# Nanobody recognition of a helix-turn-helix protein

The target was a helix-turn-helix domain-containing protein from Streptomycetaceae.

Target sequence: MTFQPEQLIRSAADLAMSLRDLRKRAGLSQIRLAQRCAMSQTKLSNIETGRVSPNLVDVELILRALEASPDVTALKS

Starting nanobody, numbered sequentially along the chain: QVQLVESGGGLVQPGGSLRLSCAASGIPITILDSGWYRQAPGKQRELVARSSLNGSTDYADSVKGRFTISRDNDKSTVYLQMNSLKPEDTAVYYCNIHVVDLSTLETIDSWGQGTQVTVSS

The two are predicted to dock like this:
Amino acid sequence: MTFQPEQLIRSAADLAMSLRDLRKRAGLSQIRLAQRCAMSQTKLSNIETGRVSPNLVDVELILRALEASPDVTALKS
Amino acid sequence: QVQLVESGGGLVQPGGSLRLSCAASGIPITILDSGWYRQAPGKQRELVARSSLNGSTDYADSVKGRFTISRDNDKSTVYLQMNSLKPEDTAVYYCNIHVVDLSTLETIDSWGQGTQVTVSS
């Protein structure tokens, strides 16, 4: 049986939207996630809107921070 | 290219269990989101289970309490444990993953080929 994925989508803009969506689903504000990543809220905002392209280190920090246990803040919202 | 290999399907009696696996390979990736969908003949594909990077999960009402989605990030593999199977669970099951390619920093949305699950009385 031939295995063929229907569509491969590649884009820096798609990464930005994915990171924003993951943050929102985790119940984290930009300020809280930026604190976990040791980056400014402005840099995180620019990454999420696609104005700044993150490097590999930025992406790994953000993903690791998103993988962590839910923030206490998520329980309040 | 990300390659997905689905396995674990088959024929089982009602009340039985199966564990589906969906292994991603080919390039270095991190799984952002994953899900299992199913499609019975003549019906629309439906969501069965979804998992997010932070561990949150969502299940179709018809499978809650019986199915469990999980993942092993070290193996880039997503699982669906299916317990207390019923004839109405008969369908082709597809995994879907949304990943970041760590070499290009681009995202990929990929679907498995599907694995047949048949629950016969």

All structures and binding outcomes described here were computed, not measured.

## CDR3 and its neighbours

The first trial made three substitutions in the nanobody: S to Y at position 56 in CDR2, and S to R at 103 and E to L at 106 in CDR3. Neither serine had a steady partner, and E106 only grazed target R10. The variant was a better predicted binder and became the baseline, the design on which further substitutions were made. L106 rested against target R10 and A12, while Y56 and R103 made no stable contact. Nanobody T107 gained a hydrogen bond to target D14, and L53 left target L22. Leucine's nonpolar packing was a plausible source of the gain, though it was not tested alone.

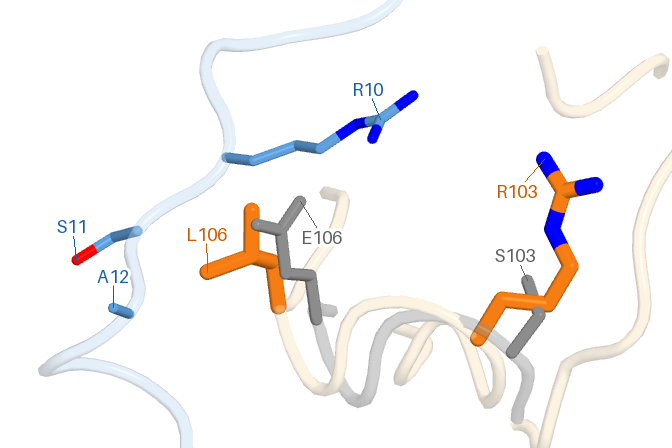
E to L at 106 and S to R at 103 near target R10, S11 and A12, with old side chains gray, new ones orange and target residues blue. Here and below, any dashes link polar atoms that lie close in one sampled model; only those that persist from model to model count as bonds in the text.

Trial 2 changed L to W at position 105, T to Q at 107 and D to F at 109. L105 had lain against target N55, L56 and V59, T107 had touched target D14 and L15, and D109 had shared a backbone hydrogen bond with target L8. Together the substitutions were predicted to impair binding severely, and no reliable complex emerged. All three side chains had grown, so crowding was possible.

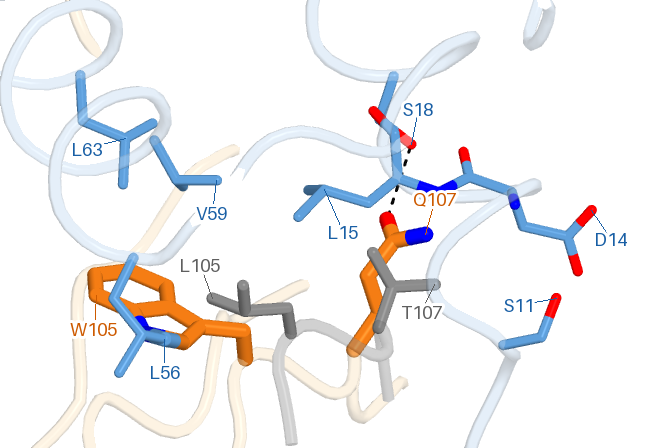
T to Q at 107 and L to W at 105, with target D14, L15, L56 and V59.

Trial 3 made only L to Y at position 105, the residue seated on target N55, L56 and V59. This was a far poorer predicted binder, with no dependable placement on the target. A broad, flat ring ending in a hydroxyl probably could not reproduce leucine's fit on this largely nonpolar patch.

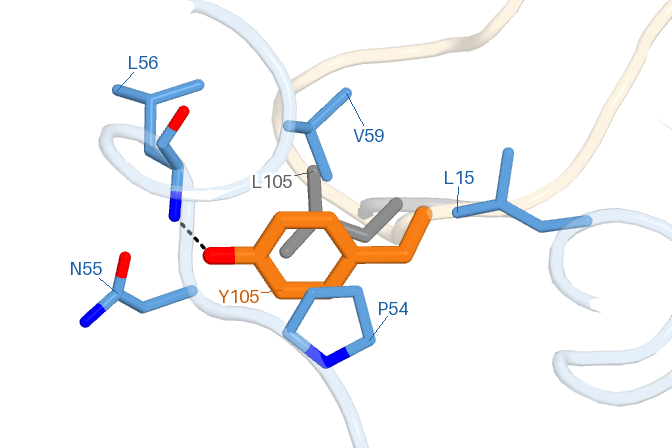
L to Y at 105 beside target N55, L56 and V59.

## CDR1, CDR3 and the target's helical leucines

Trial 4 combined L to N at position 32 in CDR1, V to R at 100, T to S at 104 and S to K at 110. L32 had contacted target L22 and L63, and V100 target L15. T104 had no regular partner, while S110 hydrogen-bonded to the backbone of target E6. The set was predicted to impair binding greatly and left the binding geometry unresolved. Putting polar or charged groups against leucines may have been costly, since such groups shed water without finding replacement hydrogen bonds.

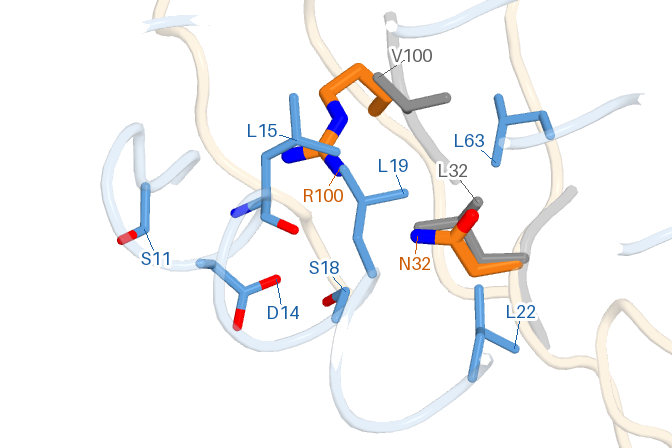
V to R at 100 and L to N at 32, laid onto the baseline pose near target L15, L22 and L63.

Trial 5 introduced L to Y at position 32, V to L at 100 and L to I at 105. The original residues had covered target L22 and L63, target L15, and target N55, L56 and V59, respectively. A much poorer predicted binder resulted, without a trustworthy pose. These substitutions largely preserved hydrophobic character, which suggested that shape also mattered at one or more of the sites.

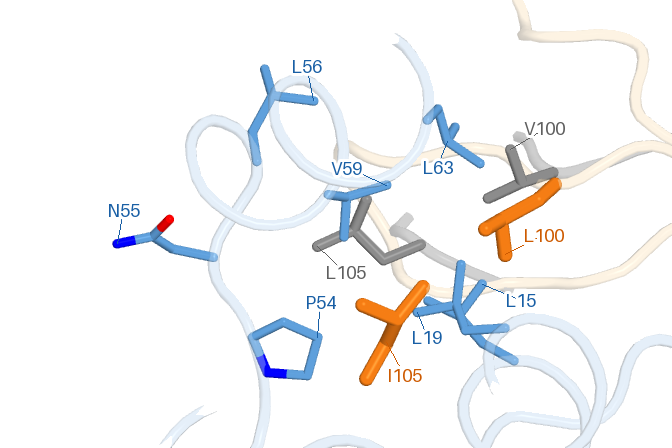
L to I at 105 and V to L at 100, laid onto the baseline pose near target L15, L56 and V59.

Trial 6 replaced three nanobody leucines: L to I at position 32, L to I at 53 and L to N at 105. L32 had met target L22 and L63, L53 target L63 and E67, and L105 the patch around target V59. The combination was predicted to impair binding sharply, and the complex could not be modelled with confidence. Isoleucine branches closer to the backbone than leucine, and asparagine is polar, so either kind of change might have disturbed the packing.

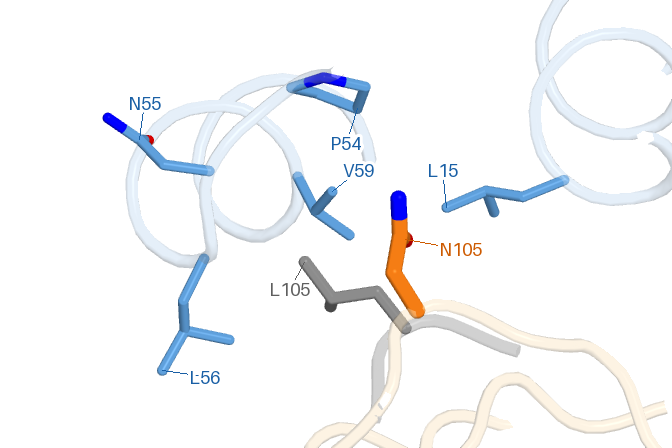
L to N at 105, laid onto the baseline pose beside target N55, L56 and V59.

Trial 7 made V to I at position 100, T to D at 107 and S to T at 110. V100 and T107 had both touched target L15, with T107 also hydrogen-bonded to target D14 and S110 to the backbone of target E6. This variant was a far poorer predicted binder and had no convincing pose. Repulsion between the new aspartate and target D14 was one possible cause.

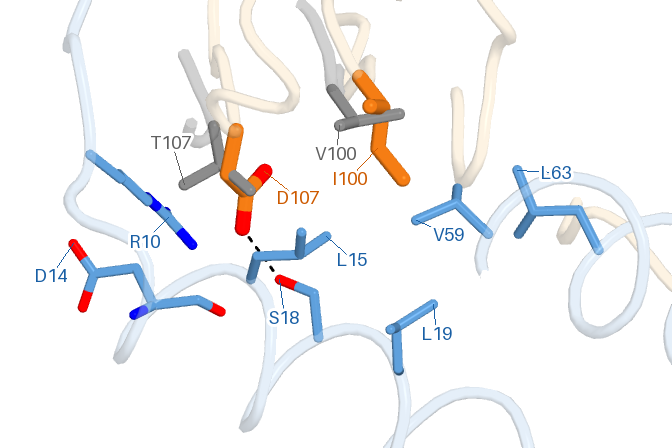
T to D at 107 and V to I at 100, with target R10, D14 and L15.

## Contacts around target A26, L8 and D14

Trial 8 changed N to L at position 54, L to K at 102 and D to K at 109. N54 had leaned on target A26 and L102 on target L56, while D109 paired with the backbone of target L8. The substitutions were predicted to impair binding. L54 spread over target L22, R25, A26 and L66, and K102 still reached target L56. However, K109 lost the backbone pairing, and nanobody V2 lost its hydrogen bond to target Q7. Loosening along this target strand may have outweighed the added packing.

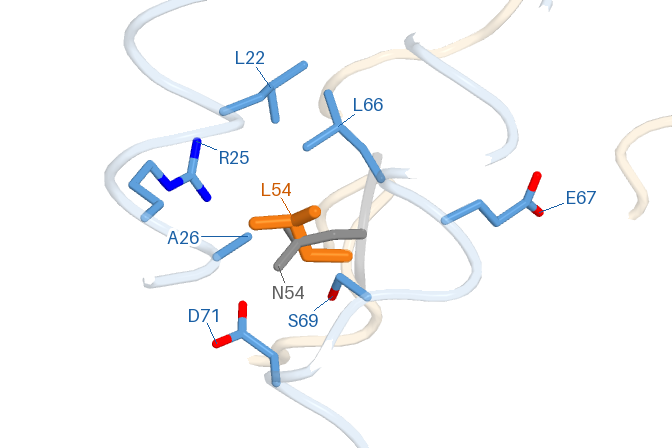
N to L at 54 among target L22, R25, A26 and L66.

Trial 9 tested T to Y at position 107 alone, replacing the threonine that hydrogen-bonded to target D14 and touched L15. The result was a poorer predicted binder. Y107 lay across target R10, D14, L15 and S18, with hydrogen bonds to S18 and the R10 backbone. Meanwhile nanobody V100 left target L15, and L102 left target L56. The large ring apparently made its contacts at the expense of the rest of the loop.

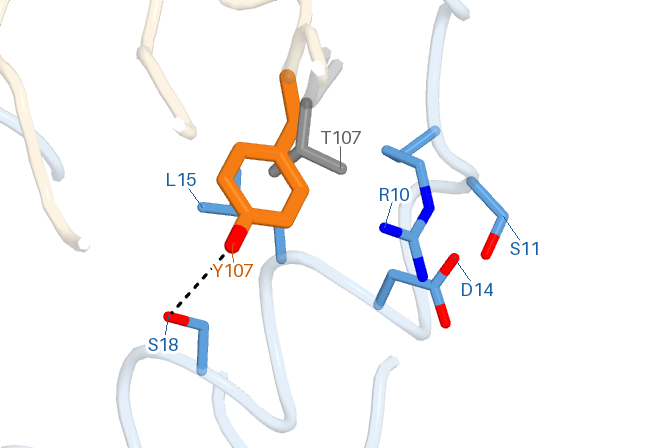
T to Y at 107, with target R10, D14, L15 and S18.

## The charged side of the target helix

Trial 10 reversed a CDR1 charge with D to R at position 33, where the aspartate had formed a salt bridge with target R25. This substitution was predicted to improve binding and was carried into the baseline. R33 bridged to target D21, despite lying near the like charge of R25. CDR2 also shifted its contacts: N54 left target A26 and hydrogen-bonded to the backbones of target L22 and D71, while Y56 met target D71. Arginine's long reach may have allowed a better seating of the loops, since exchanging one salt bridge for another did not by itself explain the gain.

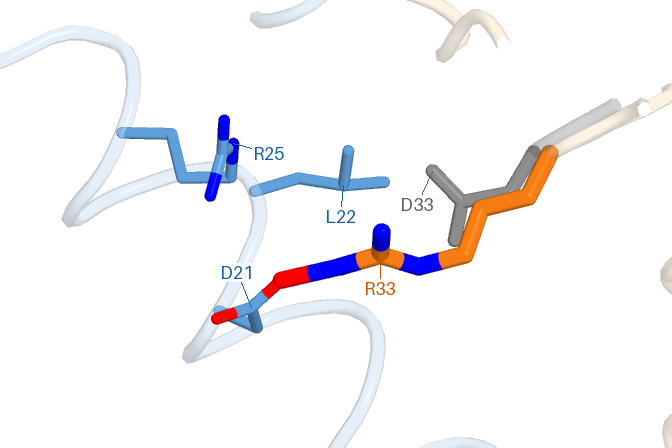
D to R at 33 beside target D21, L22 and R25.

Trial 11 combined I to L at position 29, S to A at 52, N to G at 54 and H to D at 98. I29 had no lasting contact, and S52 brushed target L22 and D71. N54 had engaged target L22, P70 and D71, and H98 by then hydrogen-bonded to target D14. The variant was a better predicted binder, so all four substitutions entered the baseline.

D98 formed a salt bridge with target R10, whereas L29, A52 and G54 touched little or nothing. Nanobody L53 gained packing on target L66, L106 on target S11 and I108 on target I9. Y56 left target D71, and T107 lost its bond to target D14. The new charge pair and the smaller CDR2 residues may both have helped the nanobody settle, but their effects were not separated.

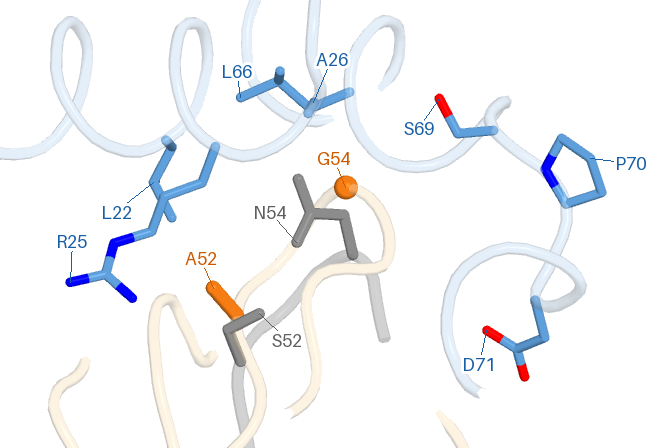
N to G at 54 and S to A at 52, with target L22, A26, L66 and D71.

## CDR3 between the target's strand and helices

Trial 12 made the single substitution L to D at position 105, again at the contact with target N55, L56 and V59. It was predicted to impair binding drastically, and no credible arrangement of the complex was found. A short, charged side chain was probably ill suited to covering leucine and valine.

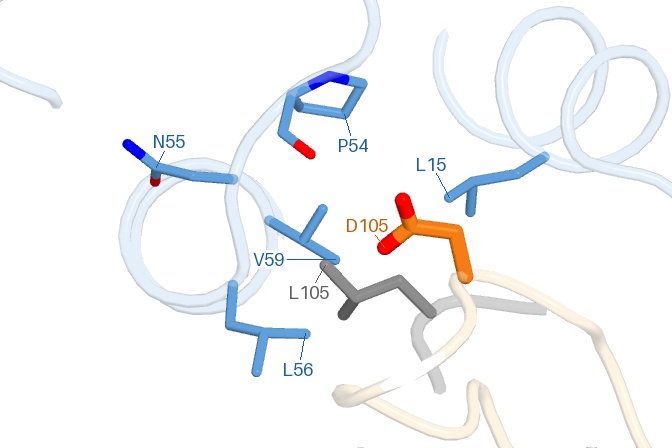
L to D at 105 near target N55, L56 and V59.

Trial 13 introduced G to R at position 55, L to S at 106 and T to I at 107. G55 had no consistent partner, L106 covered target I9, S11 and A12, and T107 touched target L15 and paired with the backbone of R10. The design was a much poorer predicted binder. I107 kept those contacts, and nanobody R55 and R71 engaged target E67, but S106 only skimmed target I9 and R10. Nanobody T30, V100 and I108 lost their packing on target L63, L15 and I9, respectively. Removing the leucine may have loosened CDR3, although the other substitutions could also have shifted the fit.

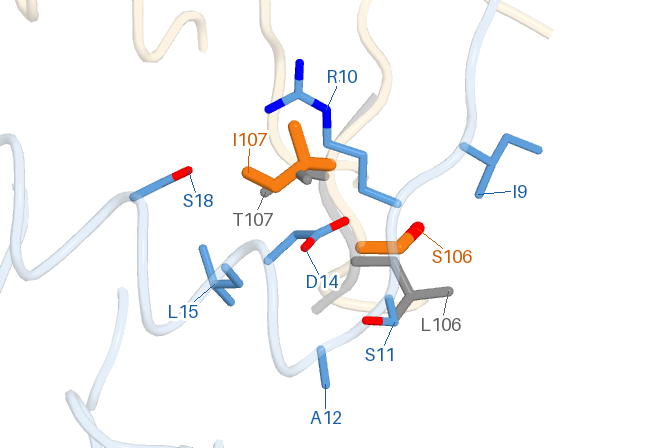
T to I at 107 and L to S at 106, with target I9, R10, A12 and L15.

Trial 14 made D to N at position 58, L to M at 105, D to E at 109 and S to G at 110. D58 had no stable contact, L105 occupied its usual patch, and S110 lightly touched target E6 and Q7. D109 had both a backbone bond to target L8 and a salt bridge to target R10. Collectively, the changes were predicted to impair binding heavily. N58 and G110 contributed little contact, M105 kept target L56 and V59 but not N55, and E109 lost both of the aspartate's interactions. Nanobody L106 and I108 also slipped from target A12 and I9. Preserving charge and hydrophobicity was apparently insufficient when the geometry changed.

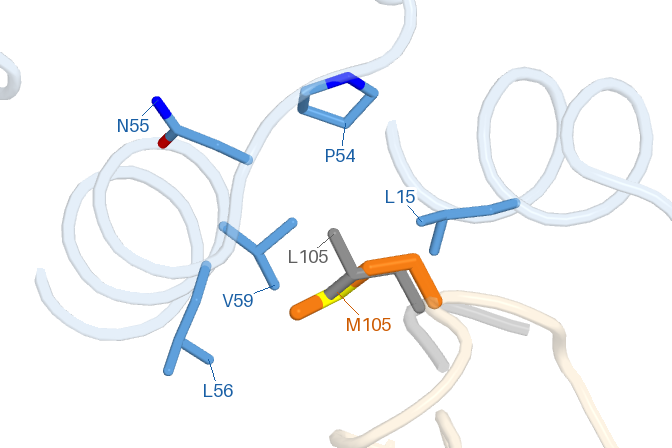
L to M at 105, with target N55, L56 and V59.

## CDR2 and CDR3 across the helical face

Trial 15 changed G to R at position 54, T to K at 57 and L to G at 106. G54 had grazed target A26 and L66, T57 had no steady partner, and L106 had lain on target I9, S11 and A12. This gave a far poorer predicted binder. R54 met target E67 through packing and a backbone hydrogen bond, K57 stayed free, and G106 made only glancing contact. Nanobody L53 exchanged target L63 for L22, and Q113 reached target F3. As in trial 13, a new arginine contact seemingly failed to offset the loss of L106, though neither trial isolated that loss.

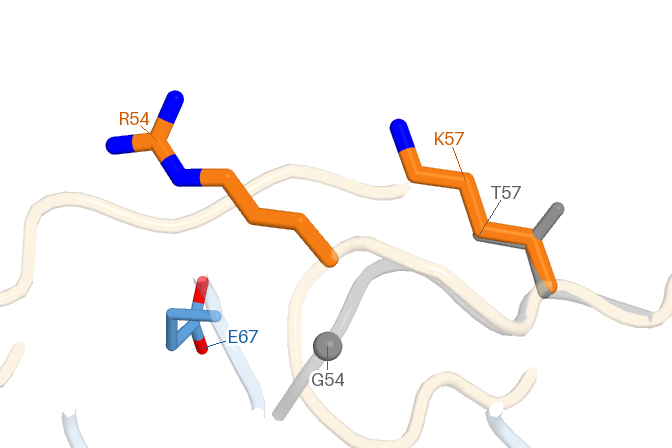
G to R at 54 and T to K at 57 near target E67, with the baseline nanobody laid onto the new pose.

Trial 16 combined Y to M at position 56, L to W at 105 and I to L at 108. Y56 had come to rest on target R25, L105 on target N55, L56 and V59, and I108 on target Q7 and I9. The trio was predicted to impair binding severely and yielded no reliable pose. Tryptophan's bulk was a likely contributor, given the result with tyrosine alone at 105.

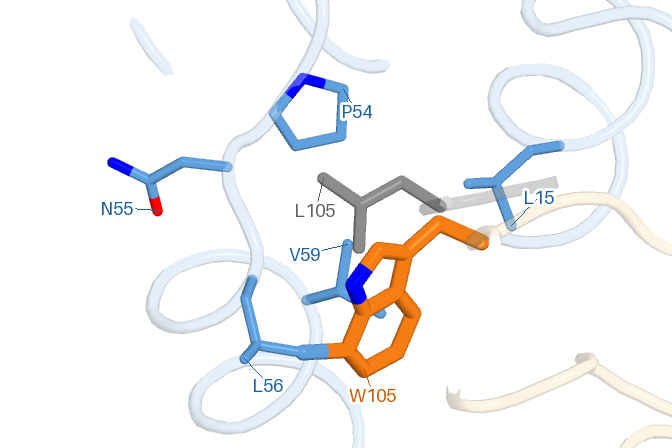
L to W at 105 beside target N55, L56 and V59.

Trial 17 made R to N at position 33, G to D at 55 and Y to L at 56. In this baseline R33 hydrogen-bonded to target S18 and lay near target R10, G55 had no regular contact, and Y56 lay against target R25. The variant was a much poorer predicted binder. N33 only brushed target L22 and R25, and D55 found no partner, although L56 of the nanobody covered target R25 and A26 and L53 regained target L22. Losing arginine's reach would be consistent with trial 10, but replacing the flexible glycine might also have strained CDR2.

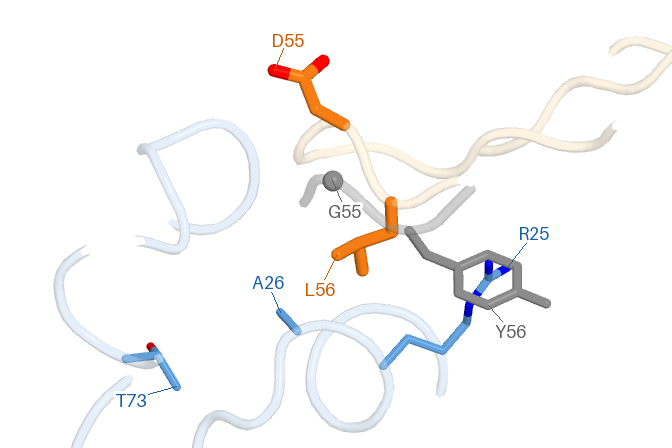
Y to L at 56 and G to D at 55 near target R25, A26 and T73.

## The patch at target N55, L56 and V59

Trial 18 shortened one side chain, with L to V at position 105, where leucine had spanned target N55, L56 and V59. The substitution was predicted to impair binding greatly. V105 retained target L56 and V59 but missed N55. Farther away, nanobody V100 left target L15, and framework N73 lost its hydrogen bond to target E67. Leucine's particular length and branching thus seemed to help position the wider interface.

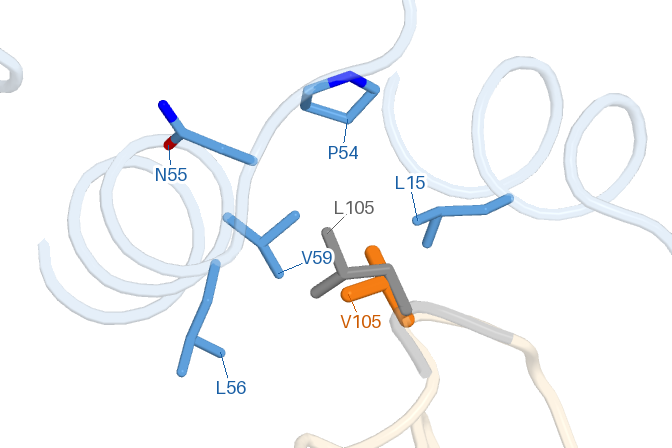
L to V at 105, with target N55, L56 and V59.

Trial 19 introduced A to G at position 52, L to F at 102 and L to T at 105. A52 had just reached target L22, L102 had touched target L56, and L105 had covered target N55, L56 and V59. The outcome was a far poorer predicted binder whose position on the target remained uncertain. Threonine resembles valine in shape and is more polar, so it probably shared valine's poor fit, with the other substitutions' effects unknown.

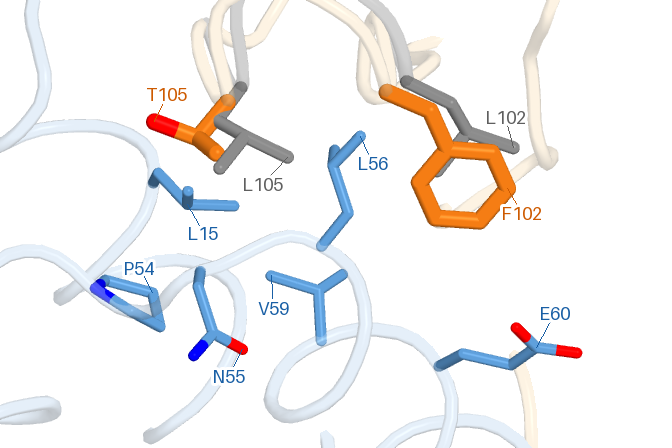
L to T at 105 and L to F at 102 near target N55, L56, V59 and E60.

## What the target wants from a binder

The best design overall came from trial 11 and also carried the substitutions of trials 1 and 10. It was a far better predicted binder than the starting nanobody, with a confidently modelled interface.

Its sequence: QVQLVESGGGLVQPGGSLRLSCAASGIPLTILRSGWYRQAPGKQRELVARSALGGYTDYADSVKGRFTISRDNDKSTVYLQMNSLKPEDTAVYYCNIDVVDLRTLLTIDSWGQGTQVTVSS

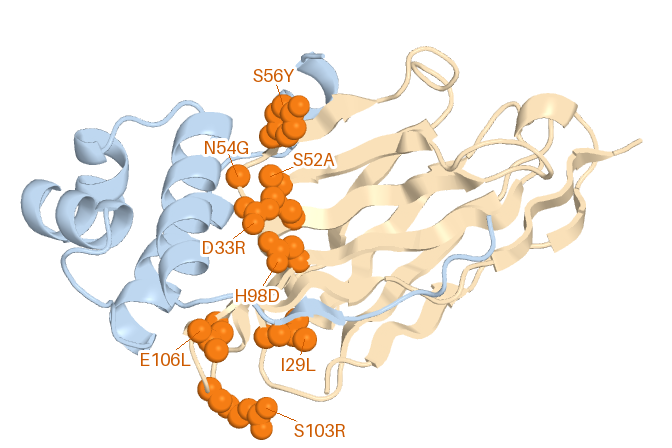
The whole final complex, with the target pale blue, the nanobody pale orange and side chains that differ from the start as orange spheres.

The predictions favored closely fitted aliphatic side chains on the target's helices. The clearest preference was for leucine at nanobody position 105, against target N55, L56 and V59. Tyrosine, aspartate and valine there were each predicted to impair binding greatly on their own. Nanobody L102 on target L56, V100 on target L15, and T30, L32 and L53 around target L63 completed this surface, although none was tested singly.

Along the target's N-terminal segment, the predictions favored nanobody L106 and I108 over target I9, a compact threonine at 107, and aspartates at 98 and 109 facing target R10. Backbone hydrogen bonds from nanobody positions 107, 109 and 111 to target R10, L8 and E6 aligned the chains. In CDR1, arginine was preferred to aspartate at 33, ending on target S18, and the best design had small residues at CDR2 positions 52 and 54.

The predictions argued against any of the tested replacements at 105, against a bulky ring at 107, and more tentatively against shrinking 106 or putting polar groups on the target's leucines. Added contacts repeatedly accompanied poorer predicted binding when existing CDR3 packing or backbone pairing was lost.